# Mutating a nanobody against a bacterial DUF2173 family protein

Target, a bacterial DUF2173 family protein: MIKRLLALDGVMVVVRFRDDGQFVEGYGLLDAQNMQRLARFAHDYKRFTQGNADQFSMFTRLPGWTPPRGWIVRGRTHSACCIGSVACLVANGEASLKEVMRELDEVSHF

Starting nanobody, numbered sequentially along the chain: QVQLVESGGGSVQAGGSLRLSCAASGSDFIIKIMGWYRQAPGKQRELVAAIMRRGSPYYADFVKGRFTISRDNAKNTVYLQMNSLKPEDTAVYYCKAIARGRSGPREVYDYWGQGTQVTVSS

This is the structural model for those sequences.
């Protein structure tokens, strides 16, 4: 259940999306329209990283890039985080990114 | 269980100010986020402003610096100072809290107040 992300300090909103980018559910501060926009962005950025992760394997010679687990967009005051089909927005001054990514990883396995 | 009680609504002329308050009461909870939504007749409920436990605020675009949200954690109370009010701000304003249980720290619940009417006349 993705709603439990909101138990962490600084998590503003959490959404789940389908492989086609369709919004499934969301909880938190955004209205439904903006949750759908977040879901679409998260899906599109996930597809972008999946389509390009082989480049990291090629030039770094390090294993584990494909398939990528997720992405983070780190803004000045807020960040967007995604693992699997779950994405959230967090306030940088209140959230522990480590805890957020750990909890995202837990809810994304299922 | 959390109960939310709004106050401070009323009628004001355009350009005026109002201060909304919302007090949360109950036991066995930790409030993570408090905020305000509004709903005008015939429109969908929309977020106005919210504030996180450590004071980080979030404002809808239409606020444009006219409203200020604040929080007194000792009183479990959130405030919305609304300045430069316009007739389009006329709506029922609802307090919302997102809280977790003390006994089940992964259990998260939404709570809503009954709403308070704000009317801004030209």
């Amino acid at each position: 259940m993705i709603k439990r992300l909101l138990a962490l300090d600084g998590v503003m909103v959490v959404v789940r999306f389908r492989d086609d980018g369709q919004f499934v559910e969301g909880y938190g501060l955004l209205d439904a329209q903006n949750m759908q926009r977040l879901a679409r962005f998260a899906h599109d950025y996930k597809r972008f990283t999946q389509g390009n992760a082989d480049q990291f394997s090629m030039f770094t010679r390090l294993p584990g890039w494909t398939p990528p687990r997720g992405w983070i967009v780190r803004g000045r005051t807020h960040s967007a985080c995604c693992i699997g089909s779950v994405a959230c927005l967090v306030a940088n001054g209140e959230a522990s990114l480590k805890e957020v990514m750990r909890e995202l990883d837990e809810v994304s396995h299922f | 269980q959390v109960q939310l009680v709004e106050s401070g609504g009323g009628s004001v002329q355009a350009g005026g100010s109002l201060r909304l308050s919302c007090a949360a009461s109950g036991s066995d909870f930790i409030i993570k986020i408090m905020g305000w939504y509004r709903q005008a007749p015939g429109k969908q409920r929309e977020l106005v402003a919210a504030i996180m436990r450590r004071g980080s605020p979030y404002y809808a675009d239409f606020v444009k610096g006219r409203f200020t949200i604040s929080r007194d954690n000792a009183k479990n109370t959130v405030y919305l100072q609304m300045n430069s009010l316009k007739p389009e701000d006329t709506a029922v304003y609802y307090c919302k809290a997102i809280a977790r249980g003390r006994s089940g720290p992964r259990e998260v619940y939404d709570y809503w107040g009954q709403g308070t009417q704000v009317t801004v006349s030209s």

All structures and effects on binding described here came from a computational model, not from laboratory tests.

## Round 1: R106I

R106I, in the binder's CDR3, was predicted to be neutral, and the starting design remained the baseline. The arginine had formed salt bridges with target E103 and E106 while packing against the like-charged R4. Isoleucine only grazed target R4 and A7. Relief from repulsion may have offset the lost salt bridges.

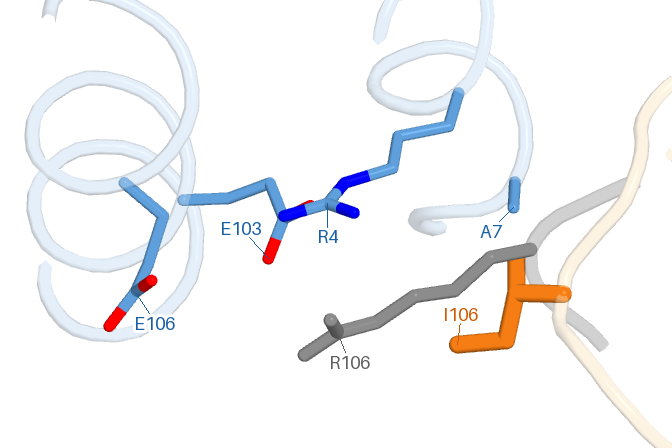
R106I is shown near target R4, A7, E103 and E106, with the old side chain gray, the new one orange and target residues blue. Here and below, any dashes link polar atoms that lie close in one sampled model; a bond that most other predictions lack is treated as absent in the text.

## Round 2: I33P

The CDR1 mutation I33P was predicted to improve binding and became the baseline. Both side chains packed against target L29, but the surrounding contacts shifted. Framework Y37 gained a hydrogen bond to the backbone of target L30, framework L47 moved its packing from L29 to L30, and binder K32 stopped packing on target A7. The more compact residue may have let the framework settle better against this target loop.

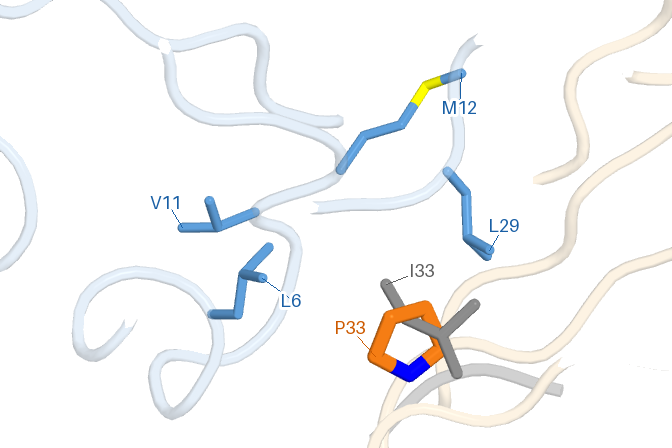
I33P is shown with target L6, V11, M12 and L29.

## Round 3: S56R

S56R, in CDR2, left the score about level and was not kept. Serine had hydrogen-bonded to target E94 through both side chain and backbone. Arginine retained the backbone bond, packed on target H78, A91 and E94, and bonded to the backbone of N92. Losing the serine side-chain bond, along with a backbone bond from binder R53 to E94, may have cancelled these gains.

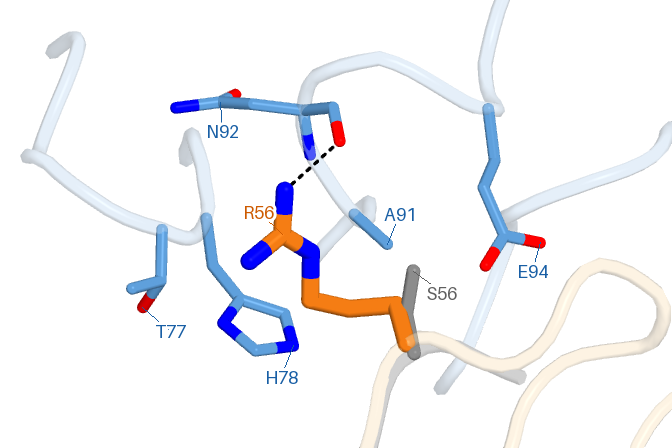
S56R is shown with target T77, H78, A91, N92 and E94.

## Round 4: R106K

R106K was predicted to be neutral, so the baseline stood. Here the arginine had packed on target R4 and formed a salt bridge with E103. Lysine preserved the charge but lost the bridge and hardly reached target R4 and A7, suggesting that the ion pair added little overall.

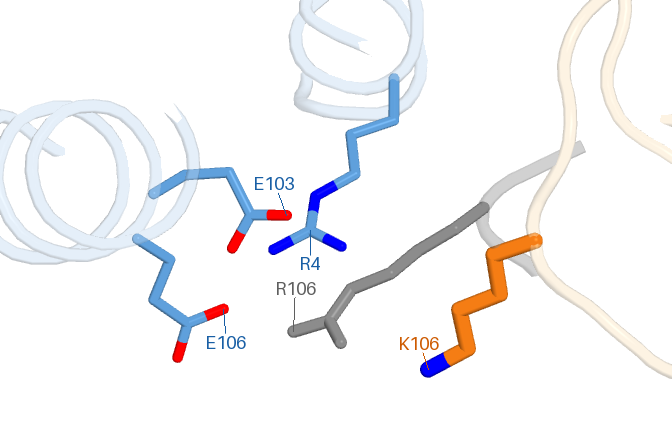
R106K is shown with target R4, E103 and E106.

## Round 5: R106P

Neither superior nor inferior by the score, R106P was set aside. Proline gave up the salt bridge to target E103 and only brushed R4 and A7. Elsewhere, binder K32 regained its packing on target A7, and binder L47 made a backbone hydrogen bond to target D31. This part of CDR3 evidently tolerated even a constrained backbone.

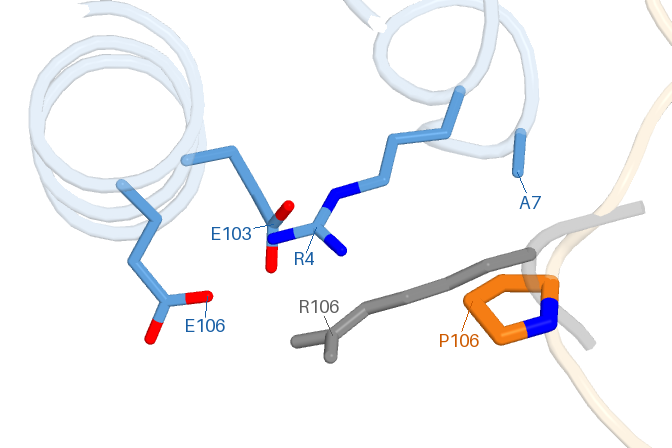
R106P is shown with target R4, A7, E103 and E106.

## Round 6: R100T

The CDR3 mutation R100T had little predicted effect on binding and was dropped. Threonine packed against target A7, as arginine had. An alanine side chain offers only a methyl group, so this contact probably needed neither length nor charge.

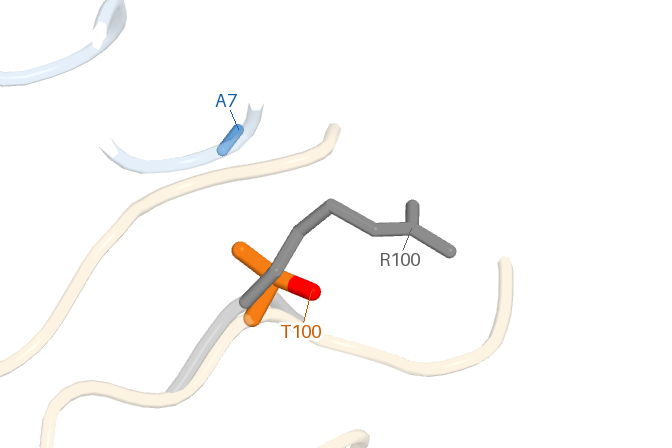
R100T is shown with target A7.

## Round 7: S56I

S56I was predicted to be neutral and was not adopted. Isoleucine could not reproduce serine's side-chain hydrogen bond to target E94, but it kept the backbone bond and packed on A91, G93 and E94. The extra packing may have compensated, or the hydroxyl may have mattered little.

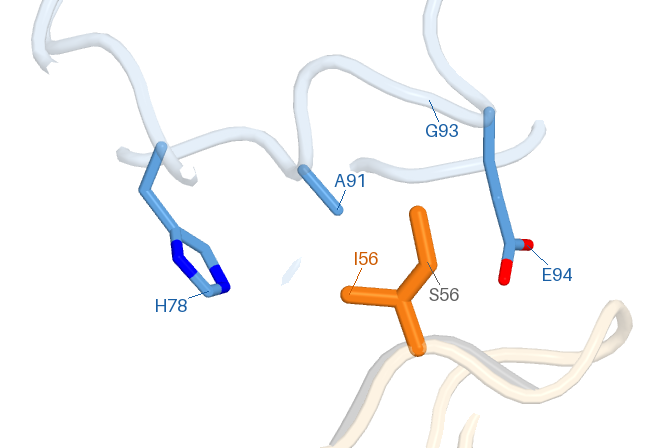
S56I is shown with target H78, A91, G93 and E94.

## Round 8: R54Q

With R54Q, in CDR2, predicted binding was essentially unchanged, and arginine stayed. Its salt bridge to target D9 became a hydrogen bond from glutamine, while the packing and backbone hydrogen bond to target E94 persisted. A neutral polar group seemed sufficient when the main-chain contact survived.

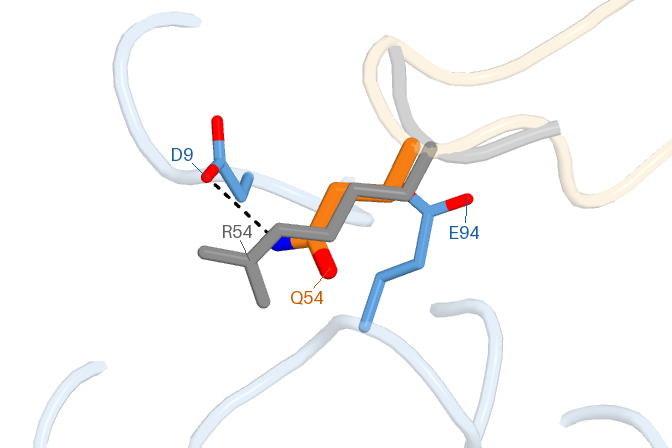
R54Q is shown with target D9 and E94.

## Round 9: M52S

M52S, in CDR2, was predicted to be beneficial and joined I33P in the baseline. Methionine had packed against target G10, M12 and E94. Serine still touched M12 and added a hydrogen bond to E94, a suitable pairing of hydroxyl and acidic residue.

Nearby, binder P33 gained packing on target M12, binder L47 returned to target L29, and binder Y58 bonded to the L29 backbone. Binder R53, G55 and S56 lost their backbone hydrogen bonds to E94. Removing bulk may have allowed a closer fit around M12 and L29 that outweighed those losses.

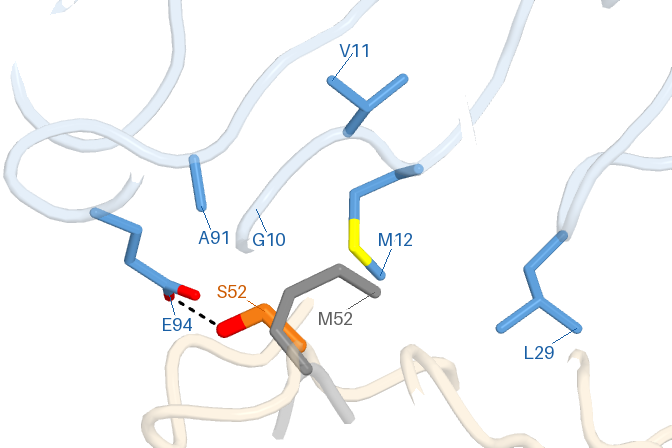
M52S is shown with target G10, V11, M12, L29, A91 and E94.

## Round 10: R106K

On the new baseline, R106K was predicted to be neutral and was not retained. Arginine now bridged to both target E103 and E106, whereas lysine only packed against R4. Even two salt bridges apparently gave no net advantage at this position.

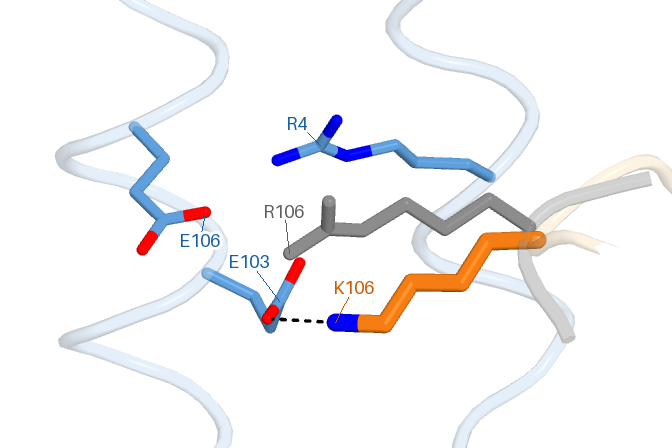
R106K is shown with target R4, E103 and E106.

## Round 11: P33S

P33S scored about the same as the baseline, which kept its proline. Serine preserved the packing on target M12 but not on L29, and binder I98 lost contact with target G28. This suggested that the earlier gain at position 33 owed more to replacing the larger isoleucine than to proline's ring, although the two comparisons used different baselines.

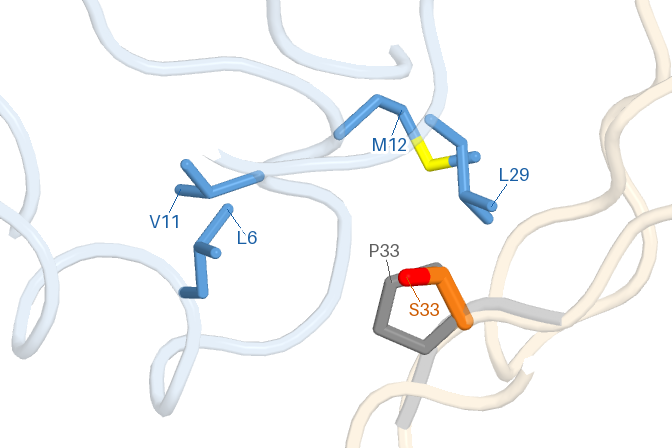
P33S is shown with target L6, V11, M12 and L29.

## Round 12: I51V

The conservative CDR2 mutation I51V was predicted to be neutral and went no further. Both residues lay at the margin of contact with target M12, so removing one carbon changed little at the interface.

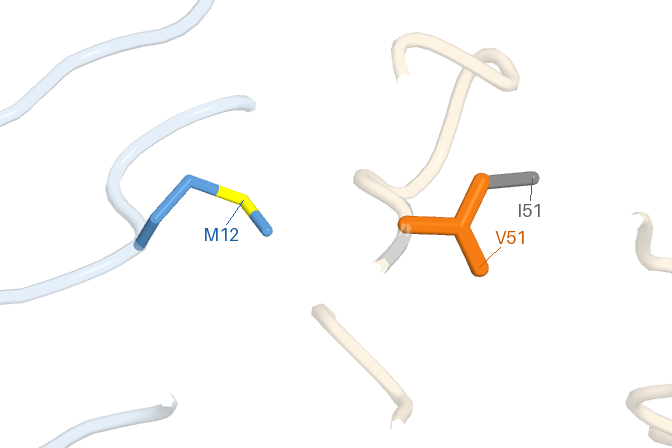
I51V is shown with target M12.

## Round 13: R106N

R106N made no appreciable difference to the score, and the baseline held. Asparagine lost the salt bridges to target E103 and E106 and barely reached M1 and R4. Binder V108 also stopped packing on target L6. Like the other replacements here, it suggested that the interface did not depend on this side chain.

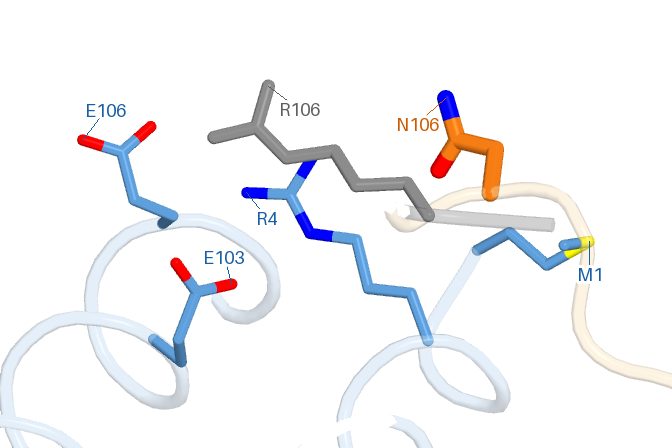
R106N is shown with target M1, R4, E103 and E106.

## Round 14: R100K

Predicted to be neutral, R100K was not carried forward. Lysine packed on target A7 just as arginine had, although binder V108 lost its packing on target R4. As with threonine, a modest nonpolar contact appeared to be enough.

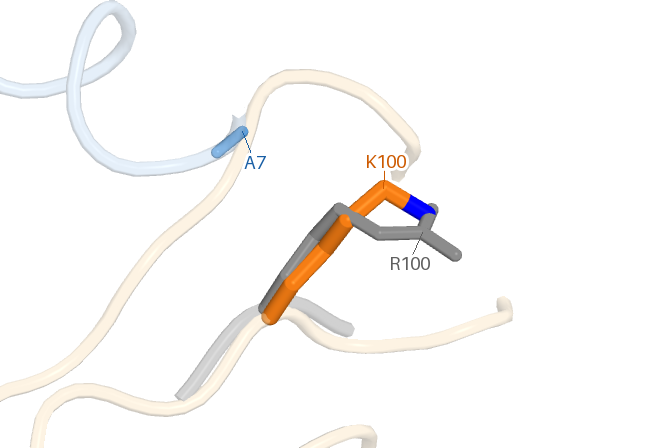
R100K is shown with target A7.

## Round 15: S52I

S52I was predicted to impair binding severely, so serine was retained. Isoleucine lost the hydrogen bond to target E94 and packed on G10, M12 and E94, as methionine once had. Binder P33 lost contact with target M12, binder L47 with target L29, and binder R54 lost its hydrogen bond to the target G93 backbone. Binder Y58 gained packing on target L30.

A bulky hydrophobic side chain probably acted as a wedge here, touching more of the target itself while displacing its neighbors. This reading fitted the advantage of serine over both methionine and isoleucine.

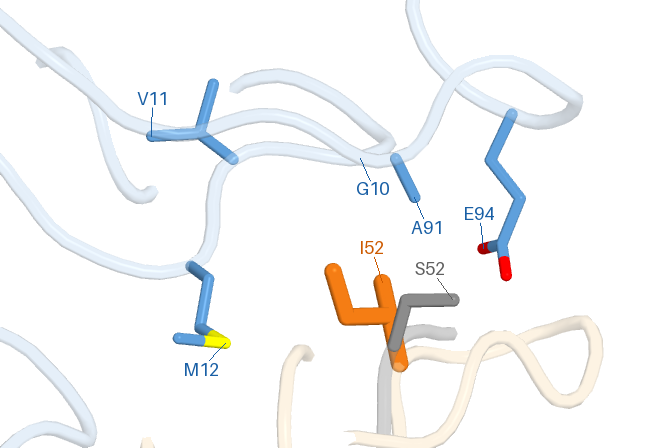
S52I is shown with target G10, V11, M12, A91 and E94.

## Round 16: S56T

S56T was predicted to be neutral and left the baseline in place. By this stage, serine only skimmed target H78, A91, N92 and E94. Threonine, with its extra methyl group, packed on A91, a contact apparently too peripheral to matter.

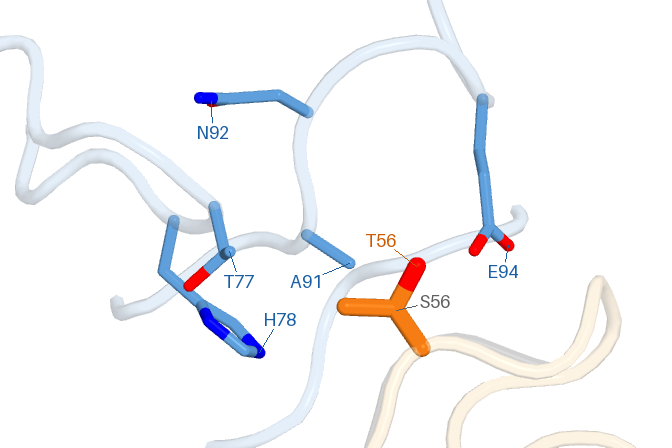
S56T is shown with target T77, H78, A91, N92 and E94.

## Round 17: R54P

R54P was predicted to be deleterious and was discarded. Arginine had hydrogen-bonded to the backbone of target G93 and, through its own backbone, to E94. Proline packed on target D9 and E94 but made neither bond, and a new hydrogen bond from binder S56 to E94 did not compensate. Proline has no backbone NH and restricts loop geometry, which may explain why it was not tolerated where glutamine had been.

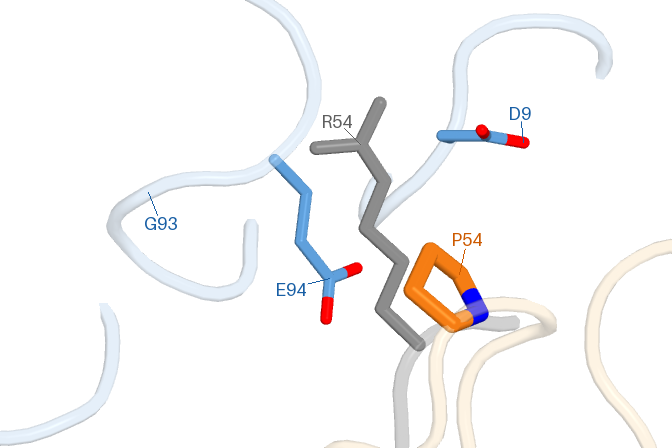
R54P is shown with target D9, G93 and E94.

## The final design and what the predictions favored

The best design carried I33P and M52S. It was far superior to the start by the score, and its interface was predicted with confidence.

Final nanobody: QVQLVESGGGSVQAGGSLRLSCAASGSDFIIKPMGWYRQAPGKQRELVAAISRRGSPYYADFVKGRFTISRDNAKNTVYLQMNSLKPEDTAVYYCKAIARGRSGPREVYDYWGQGTQVTVSS

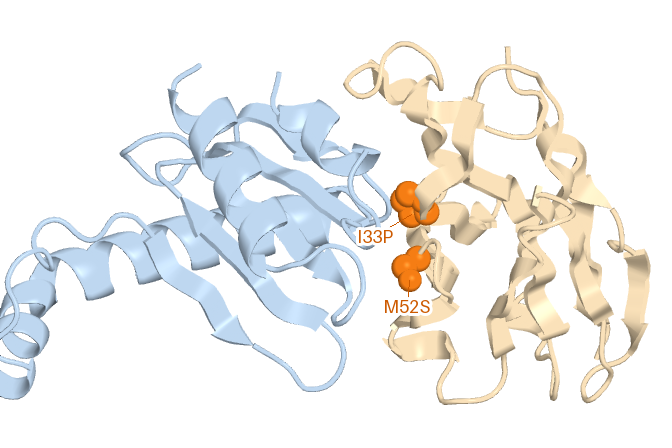
The final complex is shown with the target pale blue, the binder pale orange and the side chains that differ from the start as orange spheres.

The predictions favored a close fit around target M12 and L29. Binder P33 touched both, framework Y37 and L47 lay against the L29–L30 loop with A50 of CDR2, and Y58 packed on target M12, H78 and L89. Binder K32 and D110 formed salt bridges with target D9 and K3, K96 bonded to the target G28 backbone, and I98 and V108 packed around target L6. Apart from P33, these residues were never varied, so their importance could only be inferred from their contacts.

Among the binder positions tested, the model preferred a small polar residue at 52 that could hydrogen-bond to target E94, and a compact residue at 33, either proline or serine. At 54 it accepted arginine or glutamine, both of which kept a backbone bond to E94. Positions 51, 56, 100 and 106 tolerated every replacement tried and gained from none. The choices to avoid, according to the predictions, were a bulky hydrophobic side chain at 52 and proline at 54.